Reading the interface of a minibinder for the tail terminator

The starting design is a 94-residue minibinder that lays its second and third helices across strands and loops of its target, the tail terminator. Every structure and binding outcome described here is computed, not measured.

Target sequence: MNKDIFVALCDRLEKEVPSLRWIDEDLGQLNVGNSTRPAVDFPCCLIDIEYSGCRDLTDPCQLVDLKVTLKLAFPYQGESYSKAPEKVREKALDRYAVVSEVHDCLQGWTADEMFSPLSRRSGRPSVMAGGIKTYTLVYNTTFEEYQ

Starting design: GAEEILKKVKKLTKRLEDVKKALNASDDANEQKDYFDEAIDLIEEIFRLLKQYEANGGDPKIFKKYADKAPQIFHETVKIYFRKQRENQKKARQ

Predicted starting complex, target first:
Amino acid sequence: MNKDIFVALCDRLEKEVPSLRWIDEDLGQLNVGNSTRPAVDFPCCLIDIEYSGCRDLTDPCQLVDLKVTLKLAFPYQGESYSKAPEKVREKALDRYAVVSEVHDCLQGWTADEMFSPLSRRSGRPSVMAGGIKTYTLVYNTTFEEYQ
Amino acid sequence: GAEEILKKVKKLTKRLEDVKKALNASDDANEQKDYFDEAIDLIEEIFRLLKQYEANGGDPKIFKKYADKAPQIFHETVKIYFRKQRENQKKARQ
């Protein structure tokens, strides 16, 4: 896995989305039991980079398609209200604002032509144990990798 | 033999340089994609021929020259193409 791409993502998010308290590789940090807190600060962005397609060009070089998955996570009480109080709604809107900031700084970004412009392929909200709200964003890109 | 293979390597490397320049000059997304696809085919064929040149007793110094030069031209072409894709996305949003 090319560390330059991971570092570029972290630097971009740190600079452009300062409300993120934790930016890290996704190592399953959120997959804990109800009685255990994850070892991250919230809101966090956990990054997974998958080589989704590789084409040999020369002996040391491949043209690589990447699937970049960002899991944005926020604390959430796990309650669903038909008439949410104003403060609960404001917290929900704050989460959506962070998700939008992440997308705005990544969509079309190339890190000085290190890779093709990132393009979002999906976004999925979910709820995890322990009152954690997540938004999973998937981006595609292509880059040239040398060994 | 090796002399005939080298002539092909030289011709394709020159074409790769020309493809890079044409891609850089193009404002049409479909044309840019066609040039990029050609560049991929060219670098693959250049390396296939370089391996064949070596197998036929080709000069190691000449092998190294083109094994260094052709990937550099291709790398430059890749960066141009990514920049063009970004520019095309900006135009589509306006």

On binder helix 2, Phe36, Ile43 and Phe47 cover the target's Leu63, Leu57 and Thr58. Binder Asp41 and Glu44 form salt bridges with target Arg55, as binder Lys51 does with target Asp59. On helix 3, Phe74, His75 and Val78 gather around target Glu144, Phe82 rests against target Glu113 through Ser116 and Phe143, and Gln85 and Gln89 meet target Pro117. All edits are to the binder.

Q: Is predicted binding enhanced by making E44Q and P71H in the starting design?

A: Yes, enhanced. On helix 2, Gln44 trades glutamate's salt bridge with target Arg55 for a hydrogen bond to the backbone of target Asp56, and binder Asp41 also loses its bridge. On helix 3, Pro71 only grazes target Tyr146, whereas His71 lies against the target's Tyr146 and Pro60 and hydrogen-bonds to its Thr58. The gains seem to outweigh the lost charge pairs, though neither edit can be credited alone. Both are carried forward.

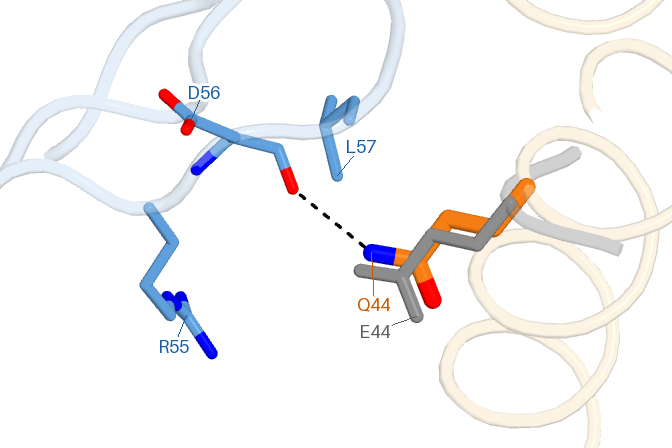
E44Q, with the old side chain in gray, the new one in orange, and target Arg55, Asp56 and Leu57 in blue. Throughout, dashed lines are the polar contacts of just the one model drawn; the text counts only contacts that most of the models share.

Q: Would the best design so far be expected to bind better or worse after K51E and F82W?

A: Far worse, by prediction. Binder Lys51 loses its salt bridge when it becomes glutamate, which target Asp59 would tend to repel. Binder Trp82 keeps the partners of Phe82, but elsewhere on helix 3, Phe74, Arg83 and Arg86 each lose some contact. The charge reversal is a plausible cause, although the larger ring may contribute.

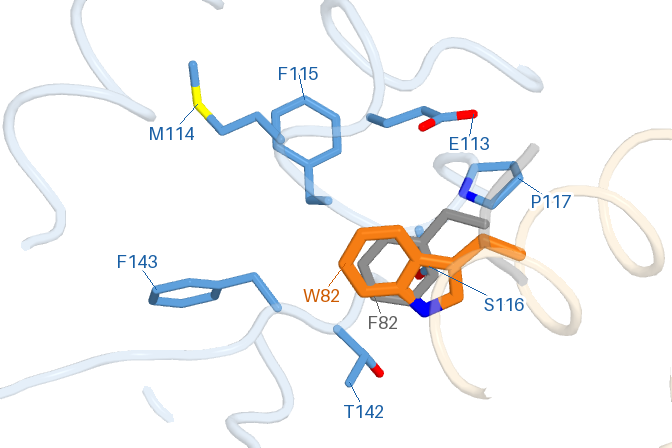
F82W beside target Glu113 through Pro117, Thr142 and Phe143.

Q: Do H71D and R83M weaken the predicted binding of the best design so far?

A: Yes, they do. Binder Asp71 hardly reaches target Thr58, giving up histidine's hydrogen bond and its ring contacts with target Pro60 and Tyr146. Binder Met83 only brushes target Glu113, where arginine offers both contact and a complementary charge. Either loss could matter.

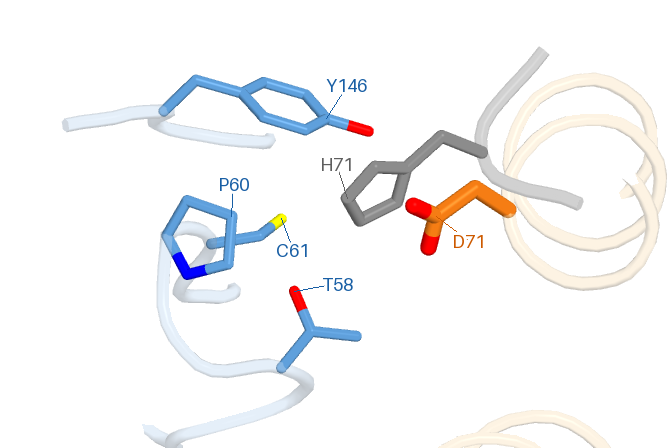
H71D with target Thr58, Pro60, Cys61 and Tyr146.

Q: True or false: with F82K, the binder is predicted to bind less well than the best design so far.

A: True, and by a wide margin. The complex cannot be modelled reliably, so the contacts of binder Lys82 are unknown. Phenylalanine here covers a patch that includes target Met114, Phe115 and Phe143, and a flexible, charged chain is presumably a poor match for so nonpolar a surface.

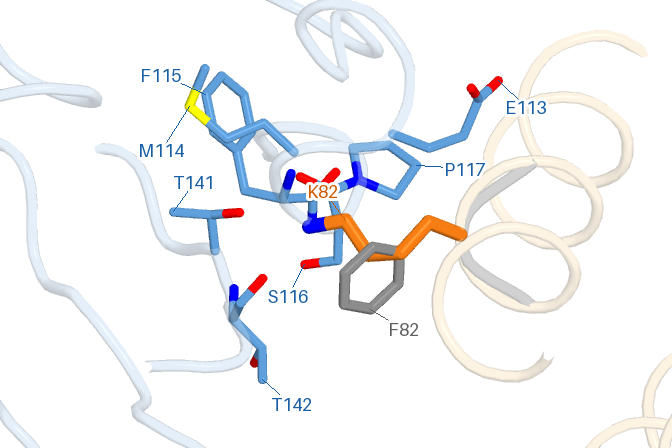
F82K laid onto the earlier design's pose, near target Glu113 through Pro117.

Q: Does the F74Y variant enhance predicted binding over the best design so far?

A: No, it is greatly diminished. Binder Phe74 sits against target Leu57 and Glu144, but with tyrosine no trustworthy placement of the binder emerges. The only difference is a hydroxyl at the ring's tip, which may lack room or a hydrogen-bonding partner.

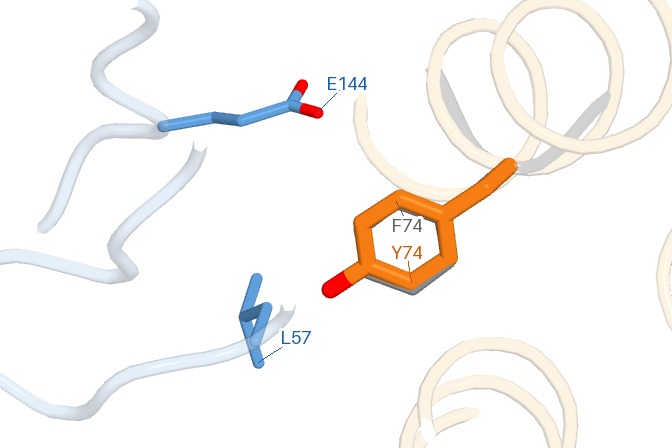
F74Y laid onto the earlier design's pose, with target Leu57 and Glu144.

Q: Would modelled binding be better or worse after Q44Y and R93T in the best design so far?

A: Worse, apparently. Binder Tyr44 loses glutamine's hydrogen bond to the backbone of target Asp56 and only skims target Leu57. Near the binder's end, Thr93 drops arginine's faint contact with target Gln107. The hydrogen bond looks like the larger loss, but the edits are not tested separately.

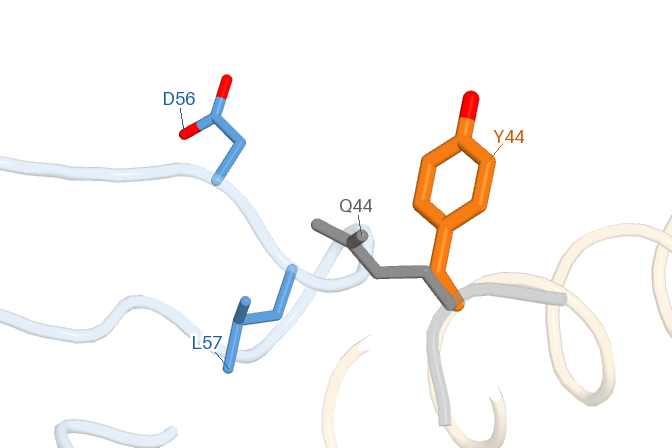
Q44Y next to target Asp56 and Leu57.

Q: Do K51R and K79Q weaken predicted binding relative to the best design so far?

A: Yes, they do. Binder Arg51 preserves the salt bridge to target Asp59, while binder Gln79 stays against target Glu113 and adds a hydrogen bond to its backbone. These contacts do not explain the decline.

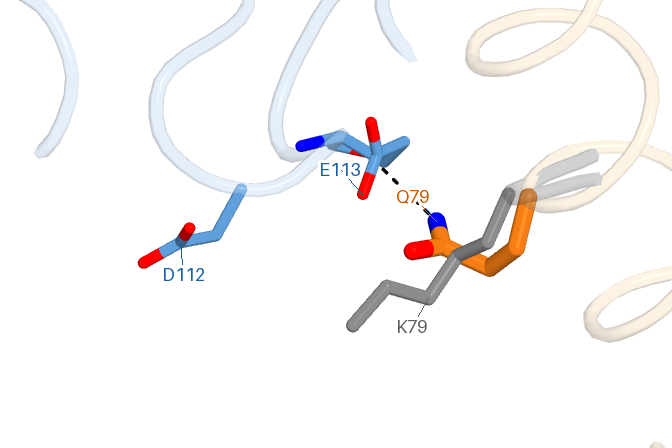
K79Q with target Asp112 and Glu113.

Q: True or false: with F74V and R93K, predicted binding falls below that of the best design so far.

A: True; it is expected to bind less well. Binder Val74 scarcely reaches target Leu57 and Glu144, and binder Lys93 has no lasting partner. Binder Val78 and Phe82 pick up contacts while Gln44 and Lys79 shed some. Valine is probably too short to fill the ring's place, though its effect is not isolated.

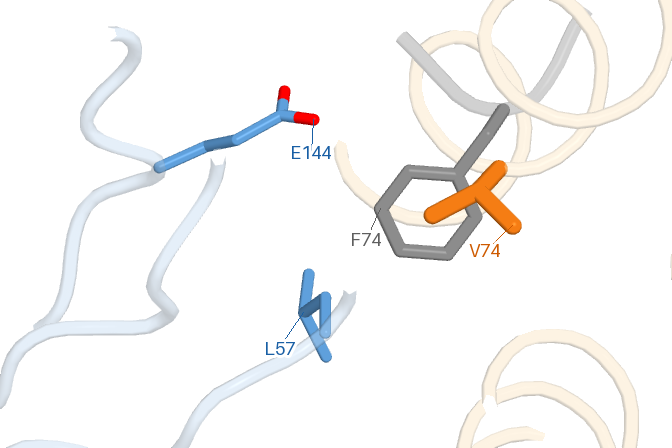
F74V beside target Leu57 and Glu144.

Q: Is the predicted binding of the best design so far enhanced by F74E?

A: No, diminished. Binder Glu74 still touches target Leu57 and reaches target Cys61, but it brings a negative charge close to target Glu144. Binder His71 also parts from target Tyr146. Repulsion and the missing ring likely outweigh a new hydrogen bond from binder Gln44 to the backbone of target Leu57.

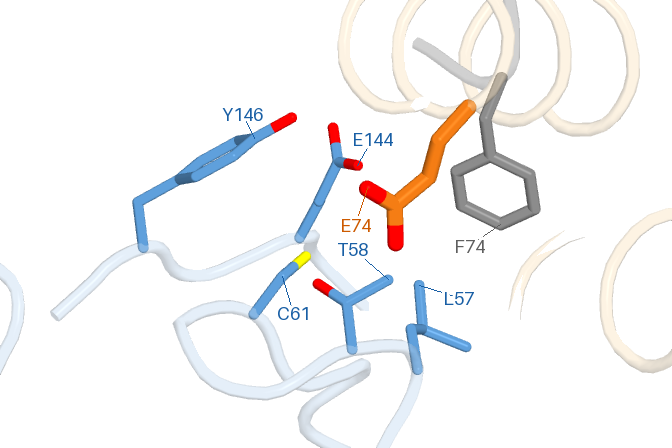
F74E among target Leu57, Thr58, Cys61, Glu144 and Tyr146.

Q: Would the best design so far be predicted to bind better or worse after Q44F and H75Y?

A: Much worse. The model settles on no dependable arrangement, so only the old contacts offer clues. Binder Phe44 has no side-chain group to replace glutamine's hydrogen bond to target Asp56, and the longer Tyr75 may not reproduce histidine's bond to target Glu144.

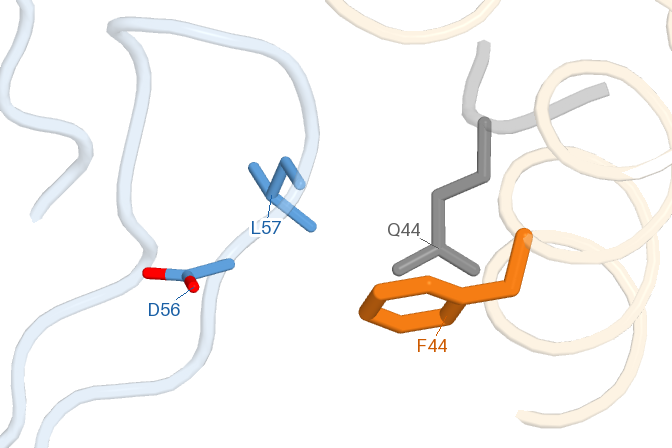
Q44F with target Asp56 and Leu57.

Q: Does F47W weaken the predicted binding of the best design so far?

A: No, it strengthens it greatly. On helix 2, Phe47 contacts only target Thr58. Trp47 spreads over the target's Thr58, Asp59 and Pro60 and hydrogen-bonds to that aspartate, while binder Ile43 settles against target Thr58. The indole appears to suit this junction of strand and loop by offering both a broader face and an NH donor. The edit is carried forward.

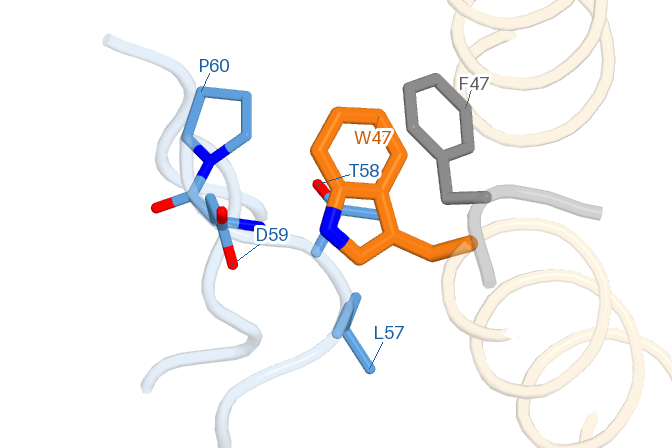
F47W beside target Leu57, Thr58, Asp59 and Pro60.

Q: True or false: with F82W and Q89Y, the binder is expected to bind less well than the best design so far, which now has Trp47.

A: False; predicted binding is about the same. Binder Trp82 keeps target Glu113, Phe115 and Ser116 and exchanges target Phe143 for Thr142. Binder position 89 shifts from target Pro117 to Gly108. Tryptophan seems tolerable here, which points toward K51E in the earlier pairing, although the backgrounds differ. Neither edit is kept.

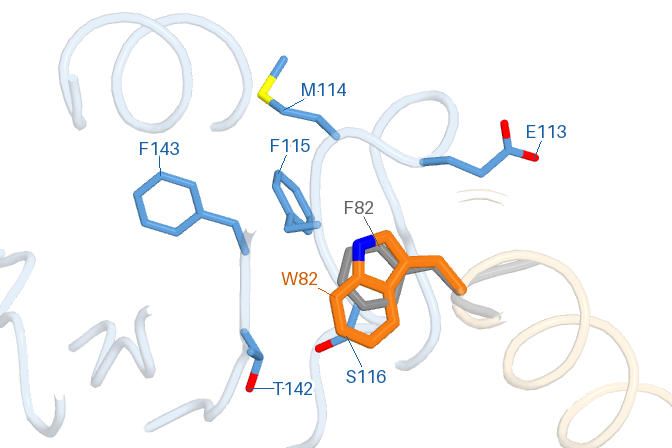
F82W with target Glu113 through Ser116, Thr142 and Phe143.

Q: Is predicted binding enhanced by adding Q85V to the best design so far?

A: No, sharply diminished. Binder Val85 touches target Pro117 just as glutamine does, so the local contact gives no explanation. Elsewhere, binder Ile43, His71 and Phe82 lose target Thr58, Tyr146 and Phe143 respectively, while binder Ile40 and Arg83 gain interactions. Valine branches close to the backbone and suits helices less well, so it may alter how helix 3 sits.

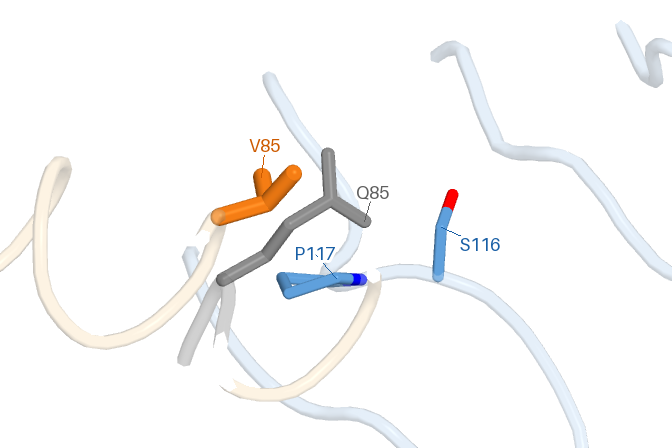
Q85V next to target Ser116 and Pro117.

Q: Would the best design so far be expected to bind better or worse after K79G and R86A?

A: Neither; the prediction is similar. Binder Gly79 nearly loses touch with target Glu113. Binder Ala86 gives up arginine's close contact with target Thr110 and its hydrogen bond, which in this background goes to the backbone of target Gly108. A new salt bridge from binder Arg83 to target Glu113 may compensate. The edits are not kept.

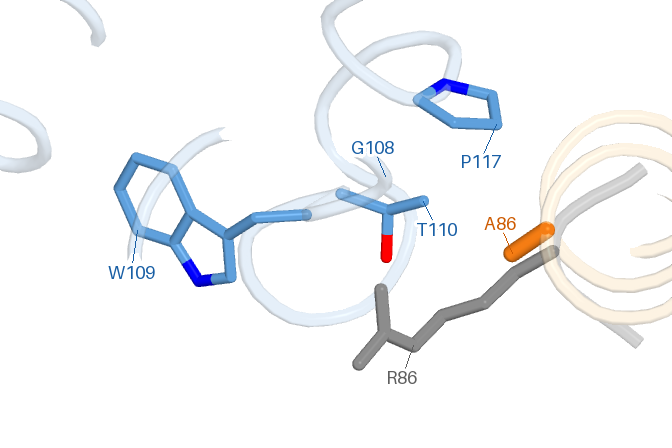
R86A with target Gly108, Trp109, Thr110 and Pro117.

Q: Do F74K and F82V weaken predicted binding compared with the best design so far?

A: Yes, severely. No credible bound structure is obtained. Helix 3 loses both the ring against target Leu57 and the ring against target Phe115 and Phe143. A charged lysine and a small valine presumably cannot replace that nonpolar surface, but their shares of the loss are unknown.

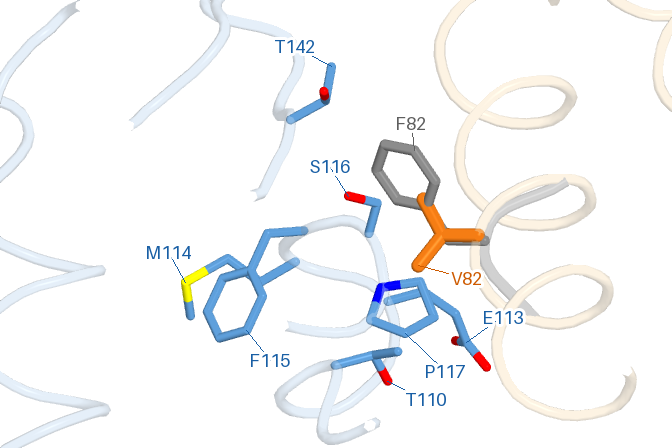
F82V laid onto the earlier design's pose, near target Thr110, Glu113 through Pro117 and Thr142.

Q: True or false: with I43L and Q89E, the binder is predicted to bind less well than the best design so far.

A: False; it is predicted to bind better. Binder Leu43 reaches target Leu57 as well as Thr58, whereas isoleucine in this background meets only the threonine. Binder Glu89 stays against target Pro117, like glutamine. Leucine's different branching may fit the strand more closely, but the new charge could also contribute. Both edits are kept.

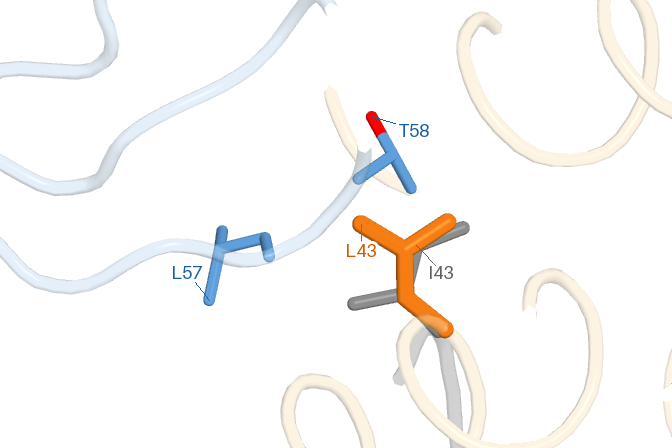
I43L beside target Leu57 and Thr58.

The best design overall carries I43L, E44Q, F47W, P71H and Q89E. It is predicted to bind far better than the start, with a confidently modelled interface.

Final design: GAEEILKKVKKLTKRLEDVKKALNASDDANEQKDYFDEAIDLLQEIWRLLKQYEANGGDPKIFKKYADKAHQIFHETVKIYFRKQRENEKKARQ

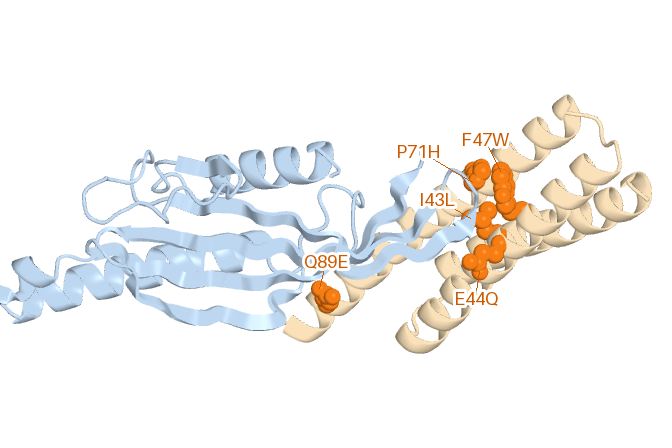
The whole final complex, with the target in pale blue, the binder in pale orange and the side chains that differ from the start as orange spheres.

The predictions favor a binder that covers the target's Asp56 through Pro60 with close-fitting side chains and hydrogen bonds. Tryptophan at binder position 47 has the clearest support. Leucine at 43, glutamine at 44 and histidine at 71 are favored as members of paired edits, and lysine at 51 complements target Asp59. On helix 3, the predictions favor phenylalanine at 74, an aromatic ring at 82 and glutamine over valine at 85, with His75 retained as a partner for target Glu144. The long side chains at binder positions 79 and 86 appear dispensable.

The predictions disfavor tyrosine or glutamate at binder position 74 and lysine at 82. With less certainty, because the edits come in pairs, they also argue against valine at either site, lysine at 74, aromatic rings at 44, and acidic side chains at 51 or 71.